The target is the preprotein translocase subunit SecB from Oecophyllibacter saccharovorans.

Target sequence: MSSRSKDTKKNSSDIKAGSPEGKRSSLRLEHGTQYLCQARLDVAGQPGILQVLQGVPHLHLRVDVAIEPLAPEKGLYEVRLTLQGQGTIAGPEGQEPQTIYAASVVYGGLFGVEGSGSEEARKKLLSQEAPTALFHGARHTLLTLIRDAGFPVGAPQPIDFRTFWDQKKAAVARDQAALQEGR

Starting nanobody, numbered sequentially along the chain: QVQLAESGGGLVQAGGSLRLSCAASGRGFGYYTMGWFRQAPGKERDFVAGIDKDGLYTYYADSVKGRFTITRDNYKNTLYLQMDSLKPEDTAVYYCKGVRYDYDRGSLTAVWGQGTLVTVSS

Structure prediction before any mutation:
């Protein structure tokens, strides 16, 4: 199902005019400028590691989302998506996998929340739809860093859109554990 | 970096209710995972409740489950703790805490409030 038809449905005001129920159908996210905030790559052991590498390192991905109200009275927010990848290879027998690169990117975007709706609906737009909009740029930049370091990346999409939110849950759990450490 | 200030503490009878607030000043409240801790006299500081950056996932110590509710309003830069069915053993100084993970550095930044006293009389 196309959520927006280029021929006719690019105008969300038609939805409001046809639906007087403001809470459930009237909140929408207006997409603004997207930008790279930070990109980082750390690699151990070039060029030696590249000469002995036998296959594609395993990419462990961590994902984080942060929301900053910039002008909340005007519905303006910044959302940042962090993708952090670590590439590992099998360690010596009986040992932990060896990390051979770490790459991270932070992508930001400006977003407007328009219409009327619940606080919960607003949280959902900013926590799910905005990071989804940032994902393609963030992923492209991350994979480019890894390839430029000389490492093979697996299938064309080693980061699956459908698992994105499951990985967000893992990041939330890690941050919760850090909160509880008492520091 | 944010700066945190708690309010809403006070004296209450057992079975009563209080709502604590933690106001954040400065920028970036939405980047912080937030929580409440408490320290009874002569005891270590204990975890009470935590909430993720977006307010979608909450966590509670077993001793407060069902009685305390953590919420946040990223629009008002405020963290809340609703405390119901209070018991004398809930008497403590309550602190809010925020952590922010810097993925680029691989390290954590933690900020604490100054605390607010809650006394529950029997």
């Amino acid at each position: 199902m196309s959520s927006r038809s280029k021929d006719t449905k690019k105008n969300s005001s038609d939805i409001k005019a046809g639906s007087p129920e403001g809470k459930r159908s009237s909140l929408r996210l207006e997409h603004g400028t997207q930008y790279l905030c930070q990109a980082r790559l750390d690699v151990a052991g070039q060029p030696g590691i590249l000469q002995v590498l036998q296959g594609v390192p395993h990419l462990h991905l961590r994902v984080d989302v942060a929301i900053e109200p910039l002008a909340p009275e005007k519905g303006l927010y910044e959302v940042r998506l962090t993708l952090q990848g670590q590439g590992t290879i099998a360690g010596p027998e009986g040992q932990e996998p060896q990390t051979i690169y770490a790459a991270s990117v932070v992508y930001g975007g400006l977003f407007g929340v328009e219409g009327s709706g619940s606080e919960e609906a607003r949280k959902k737009l900013l926590s799910q739809e905005a990071p989804t909009a940032l994902f393609h740029g963030a992923r492209h930049t991350l994979l480019t860093l890894i390839r430029d370091a000389g490492f093979p990346v697996g299938a064309p999409q080693p980061i699956d859109f459908r698992t994105f939110w499951d990985q967000k849950k893992a990041a939330v759990a890690r941050d919760q554990a850090a909160l509880q450490e008492g520091r | 970096q944010v700066q945190l200030a708690e309010s809403g503490g006070g004296l209450v009878q057992a079975g009563g209710s209080l709502r604590l607030s933690c106001a954040a000043s400065g920028r970036g409240f939405g980047y912080y995972t937030m929580g409440w801790f408490r320290q009874a006299p002569g005891k270590e500081r204990d975890f009470v409740a935590g909430i993720d950056k977006d307010g979608l996932y909450t966590y509670y110590a077993d001793s407060v489950k069902g009685r305390f509710t953590i919420t946040r309003d990223n629009y008002k830069n405020t963290l809340y703790l609703q405390m119901d069915s209070l018991k004398p053993e809930d008497t403590a100084v309550y602190y809010c805490k925020g952590v922010r993970y810097d993925y680029d550095r691989g390290s954590l930044t933690a900020v604490w409030g100054q605390g607010t006293l809650v006394t529950v009389s029997s």

Every structure here, and every gain, loss or tie, is computed rather than measured.

## Candidate 1: K97Y

We begin in the binder's CDR3 with K97Y, and predicted affinity falls. The mutation trades a flexible, positive side chain for an aromatic ring. The model cannot place the nanobody reliably with either residue, so we have no contacts to explain the drop. The starting design remains the running best.

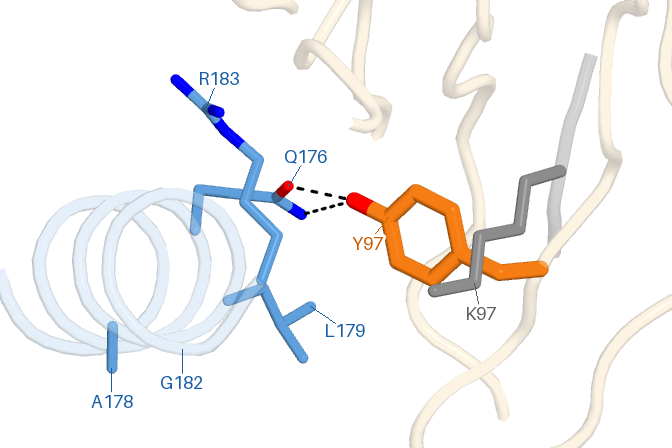
K97Y near target residues Gln176, Ala178 and Leu179, with the old side chain in gray, the new one in orange and the target in blue. Throughout, dashed lines are the polar contacts of just the one model drawn; the text counts only contacts that most of the models share.

## Candidate 2: L56V

Next comes L56V, in CDR2, and computed binding stays about level. Valine keeps the position hydrophobic but is shorter and branches closer to the backbone. Neither version settles on the target, so the tie says little about what this position needs. We keep leucine.

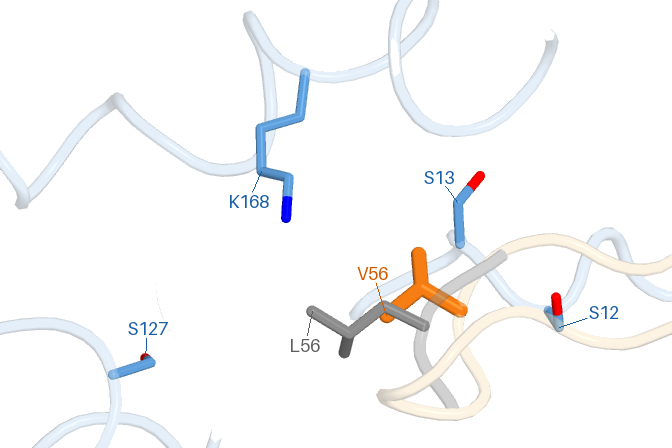
L56V with target residues Ser12, Ser13, Ser127 and Lys168.

## Candidate 3: F29Y

With F29Y, in CDR1, predicted affinity is essentially unchanged. The mutation adds a hydroxyl to the ring, which could offer a hydrogen bond, but the binder's placement is still too uncertain to identify any partner. Phenylalanine stays.

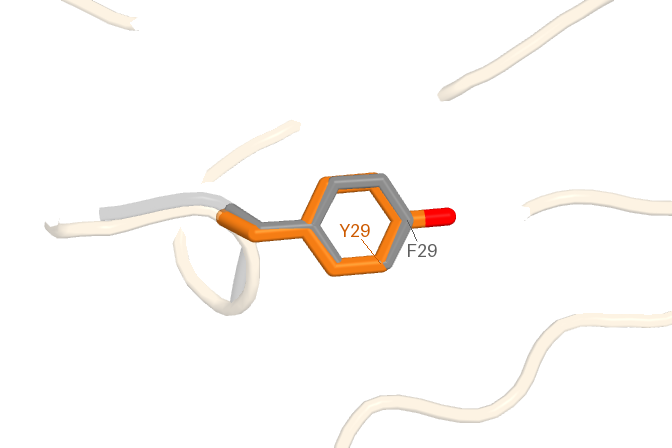
F29Y, with the old binder laid onto the new pose and no target residue close enough to draw.

## Candidate 4: D54E

Back in CDR2, D54E leaves the nanobody about as likely to bind, by the model. Glutamate carries the same negative charge on a slightly longer arm. That extra reach does not produce a well-defined complex, and we continue from the starting sequence.

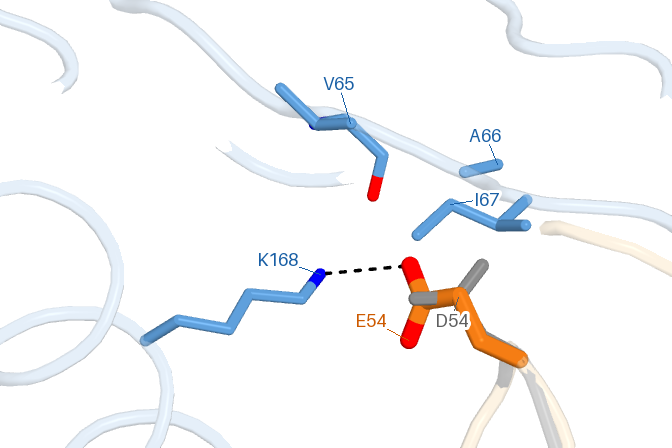
D54E near target residues Val65, Ala66, Ile67 and Lys168, with the old binder laid onto the new pose.

## Candidate 5: G55Q

One position along, we try G55Q, and predicted affinity rises. Now we have a pose we can read. Where glycine had no side chain to offer, the binder's Gln55 hydrogen-bonds to the target's Glu68 and rests against Pro69, both on a strand.

Glutamine suits such a spot: its amide can donate a hydrogen bond to a carboxylate, while its methylenes can lie against a proline ring. These contacts plausibly anchor CDR2. G55Q enters the running best.

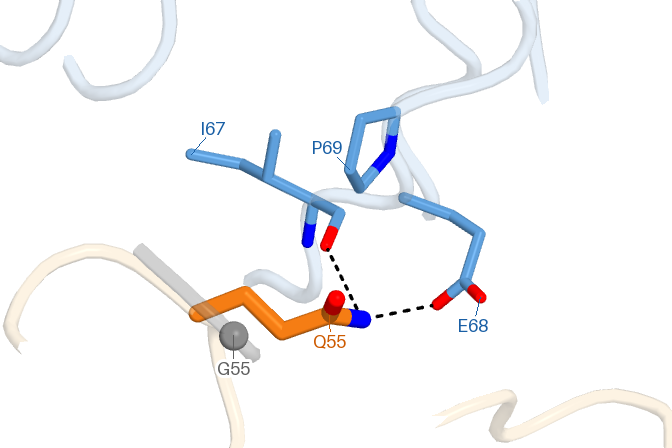
G55Q beside target residues Ile67, Glu68 and Pro69, with the old binder laid onto the new pose.

## Candidate 6: L56E

On that background, L56E sends computed binding sharply down. The binder's Leu56 had nestled among the target's Ile67, Lys123, Trp165 and Lys168, with its backbone hydrogen-bonded to Lys123. With glutamate, the model no longer finds a dependable arrangement.

You might expect an acid to do well beside lysines. But lysine has a long hydrocarbon stem, and alongside isoleucine and tryptophan those stems probably form a greasy patch that is costly for a charge to occupy. Leucine is retained.

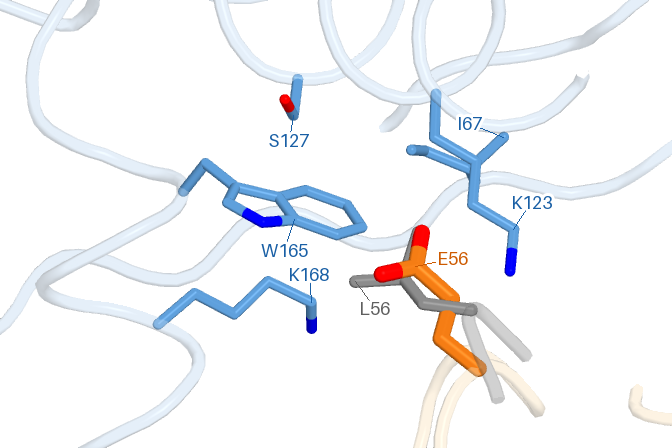
L56E among target residues Ile67, Lys123, Trp165 and Lys168.

## Candidate 7: D54W

Predicted affinity decreases steeply with D54W. The binder's Asp54 had formed a salt bridge with the target's Lys168, while sitting near the like charge of Asp64. Tryptophan would relieve that repulsion, but it also gives up the bridge and brings in a large ring system, and the pose becomes uncertain. Lost charge pairing, crowding or both could be responsible. We stay with aspartate.

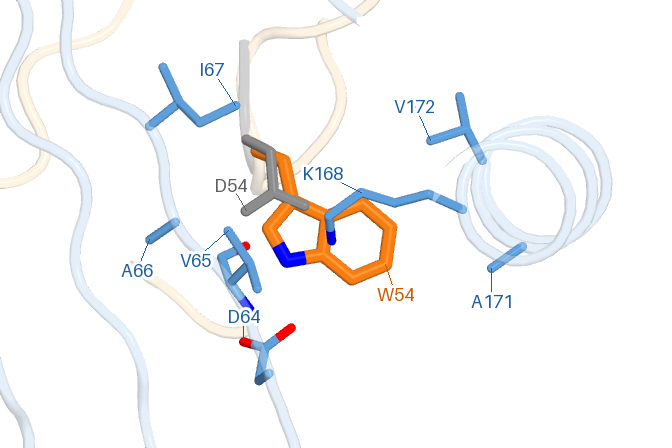
D54W laid onto the earlier design's pose, near target residues Asp64, Ala66, Ile67 and Lys168.

## Candidate 8: Y31L

We turn to CDR1 for Y31L, which makes the design more likely to bind, by the model. The binder's Tyr31 only grazed the target's Gln84, and Leu31 makes no consistent contact at all. So the contacts do not explain the gain. Perhaps the smaller side chain lets the loop settle more easily, but that is a guess. The running best now carries Y31L and G55Q.

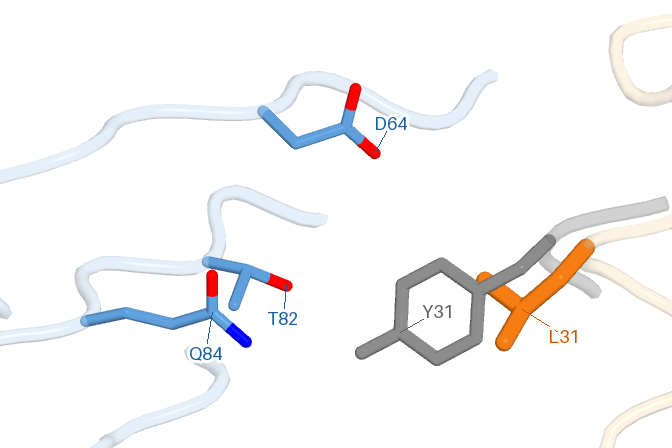
Y31L with target residues Asp64, Thr82 and Gln84.

## Candidate 9: L56V

Here is L56V again, on the current running best, and predicted affinity falls a long way. The binder's Leu56 had been lying against the target's Lys123 and Lys168, with a backbone hydrogen bond to Lys123. With valine, the model loses track of where the nanobody sits.

Hydrophobicity alone is apparently not enough; leucine's reach and shape seem to matter too. The same mutation was neutral earlier, presumably because there was no settled interface to damage. Leu56 stays.

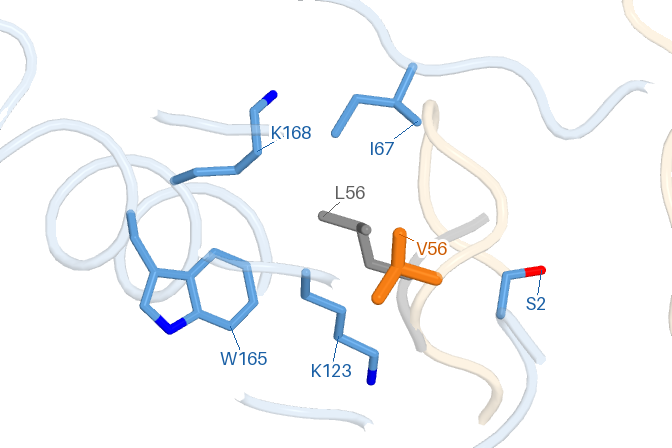
L56V laid onto the earlier design's pose, near target residues Ile67, Lys123, Trp165 and Lys168.

## Candidate 10: T33N

The CDR1 mutation T33N brings a large decrease in predicted affinity. The binder's Thr33 had pressed against Asp175 and Leu179, one turn apart on a target helix, and the asparagine variant cannot be placed with confidence. The two side chains are similar in size, but threonine has a methyl group where asparagine presents a polar amide. That small nonpolar surface probably makes a better neighbor for Leu179, and we keep it.

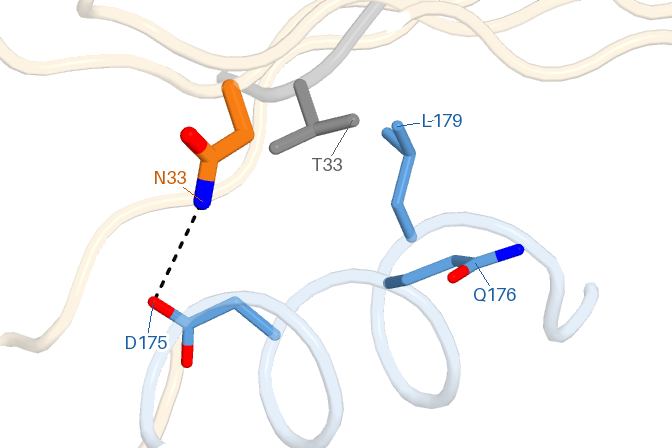
T33N facing target residues Asp175, Gln176 and Leu179.

## Candidate 11: Q55G

Now Q55G restores the original glycine, and computed binding goes down substantially. The glutamine's contacts with the target's Glu68 and Pro69 disappear, and the binder shifts. Gly55 makes a backbone hydrogen bond to the target's Lys123, and the binder's Tyr75 picks up Pro69.

Meanwhile, the binder's Asp54 loses its packing against Ala66, and Leu56 loses both its bond to Lys123 and its contact with Lys168. This suggests that Gln55 holds its neighbors in register, so it remains.

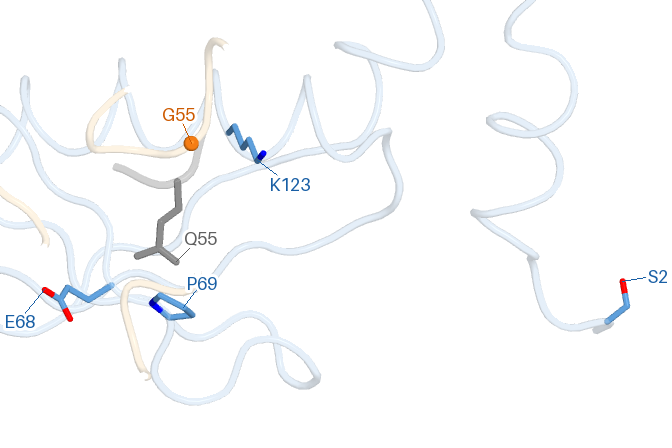
Q55G with target residues Glu68, Pro69 and Lys123.

## Candidate 12: K53R

With K53R, also in CDR2, predicted affinity increases markedly. The binder's Lys53 already formed a salt bridge with the target's Asp64, despite the positive Lys168 nearby. Arg53 keeps both the bridge and that neighbor, and adds a hydrogen bond to the backbone of the target's Val65.

Arginine's flat guanidinium group can donate hydrogen bonds in several directions, which likely lets it engage a carboxylate and the strand's backbone together. K53R joins Y31L and G55Q in the running best.

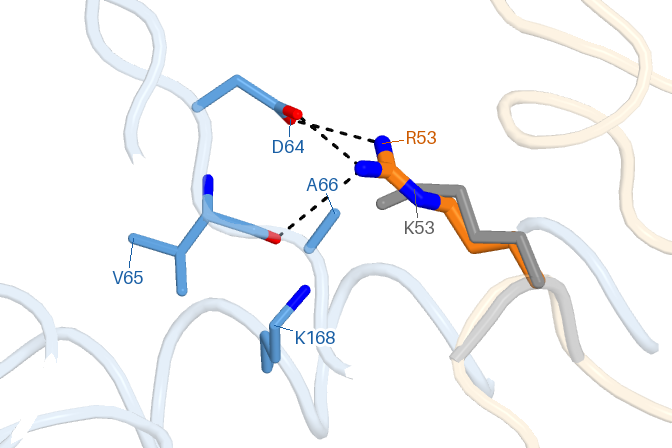
K53R beside target residues Asp64, Val65, Ala66 and Lys168.

## Candidate 13: T58D

Computed binding hardly moves with T58D. Neither threonine nor aspartate at this CDR2 position keeps a steady hold on the target, which fits the tie. Notice, though, that the binder's Arg53 loses its hydrogen bond to Val65 at no evident cost. That bond alone may therefore not account for arginine's advantage. We keep Thr58.

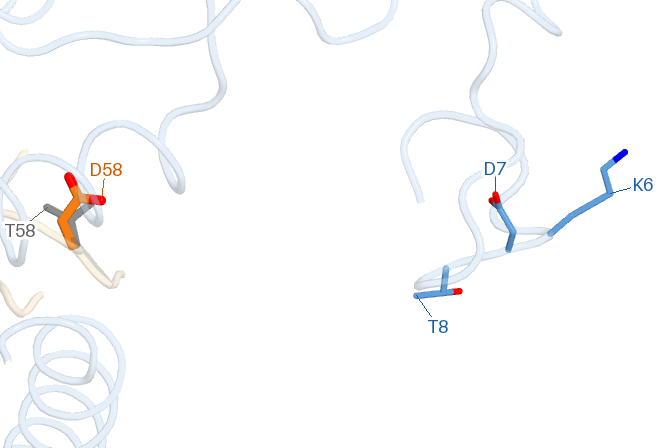
T58D with target residues Lys6, Asp7 and Thr8.

## Candidate 14: M34W

In CDR1, M34W makes the nanobody far less likely to bind, by the model. Both side chains merely brush the target's Leu179, so the local contact is much the same. The changes are elsewhere: the binder's Asn74 loses its backbone hydrogen bond to Glu68, and its Arg27 and Asp73 move away from like charges on the target, Arg40 and Glu68 respectively.

Position 34 usually points into a nanobody's core, so tryptophan may push the surrounding loops out of place. Methionine stays.

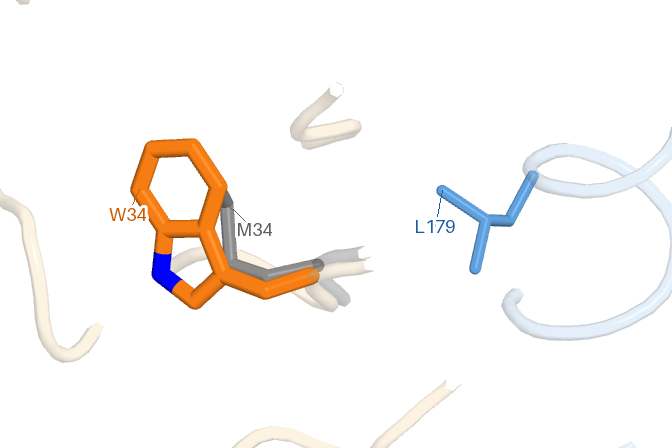
M34W near the target's Leu179.

## Candidate 15: M34G

At the same position, M34G leaves predicted affinity about where it was. Glycine also makes only glancing contact with the target's Leu179. Taken with the tryptophan result, this suggests that methionine adds little directly to the interface and that excess bulk is the hazard. A tie here does not tell us whether the fold would tolerate a cavity, and the running best keeps Met34.

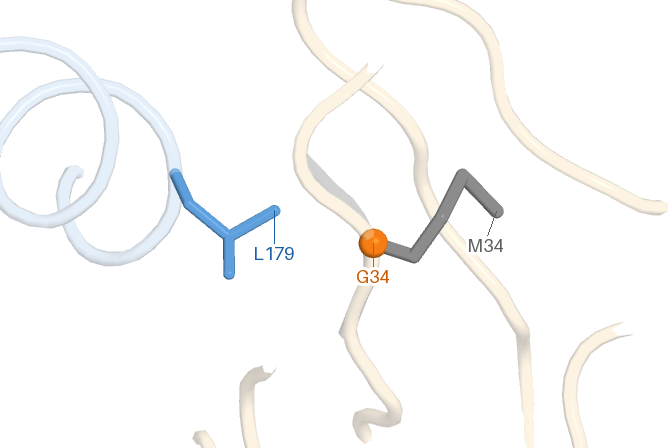
M34G near the target's Leu179.

## Candidate 16: R53Y

For R53Y, predicted affinity falls heavily. The binder's Arg53 had paired with the target's Asp64 and hydrogen-bonded to the backbone of Val65; with tyrosine, no reliable complex emerges. A neutral ring avoids repulsion from the target's Lys168, but it cannot form a salt bridge. Since lysine and arginine both support a pose, a positive charge on a flexible arm seems to be what this site needs. Arginine is retained.

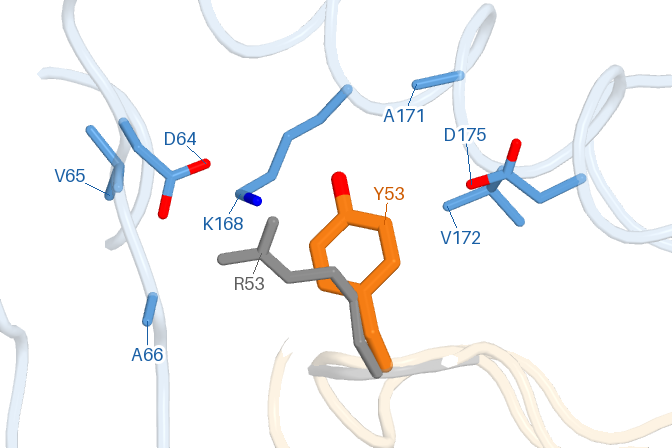
R53Y laid onto the earlier design's pose, near target residues Asp64, Val65, Ala66 and Lys168.

## Candidate 17: Q55G

We revisit Q55G, this time with Arg53 present, and computed binding goes down by a wide margin. The contacts with the target's Glu68 and Pro69 vanish, leaving Gly55 just skimming Lys123. The pose shifts, the binder's Asn74 loses its backbone bond to Glu68, and its Arg27 and Asp73 leave their like-charged neighbors. Arginine apparently cannot make up for the missing glutamine, so Gln55 stays.

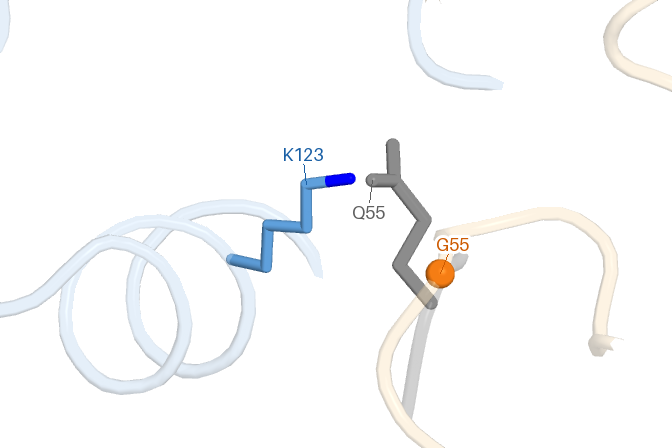
Q55G near the target's Lys123, with the old binder laid onto the new pose.

## Candidate 18: I51W

With I51W, at the base of CDR2, predicted affinity decreases greatly. The binder's Ile51 has no lasting contact with the target, yet the tryptophan variant has no well-defined pose. Direct contacts cannot explain this. Position 51 normally faces inward, so a bulky ring may distort the loop that presents residues 53 to 56. We keep isoleucine.

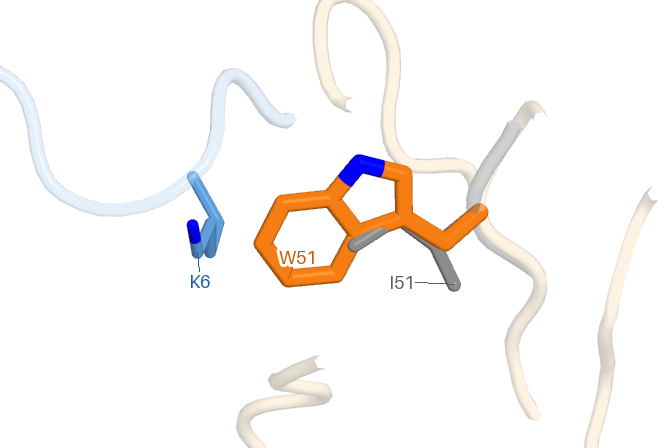
I51W laid onto the earlier design's pose, with the target's Lys6.

## The overall best

The best design is candidate 12, carrying Y31L, K53R and G55Q. Its predicted affinity is far above that of the start, and the model is confident about its interface.

Final sequence: QVQLAESGGGLVQAGGSLRLSCAASGRGFGLYTMGWFRQAPGKERDFVAGIDRDQLYTYYADSVKGRFTITRDNYKNTLYLQMDSLKPEDTAVYYCKGVRYDYDRGSLTAVWGQGTLVTVSS

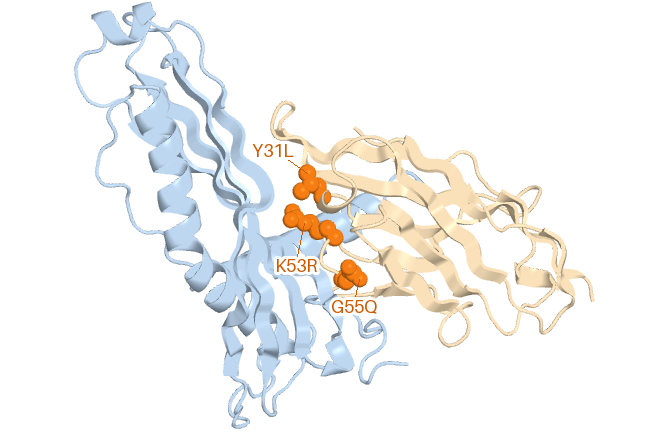
The whole final complex, with the target in pale blue, the binder in pale orange and the side chains that differ from the start as orange spheres.

## What this target wants

The predictions favor a CDR2 that bridges the target's Asp64 to Pro69 strand and the neighboring helices. They prefer arginine at binder position 53, paired with Asp64, and aspartate at 54, paired with Lys168. Position 55 is best served by glutamine, against Glu68 and Pro69, and 56 by leucine, against Lys123, Trp165 and Lys168.

A second patch centers on the target's Leu179, where the binder's compact Thr33 is favored. The binder's Phe37, Lys97 and Val99 also meet that leucine, and Lys97 hydrogen-bonds to the backbone of Leu179 and Glu181. The binder's Tyr57 lies against Trp165 and Val172, while its Asn74 and Tyr75 engage Glu68. Of these supporting residues, only Lys97 was varied, and before a pose had emerged. Leucine is preferred to tyrosine at 31, for reasons the contacts leave open.

The predictions argue against tyrosine at 53 or 97, glycine at 55, valine or glutamate at 56, asparagine at 33, and tryptophan at 34, 51 or 54. Above all, they favor preserving the charge pairs and close fit of CDR2, without crowding the residues that appear to support the loops.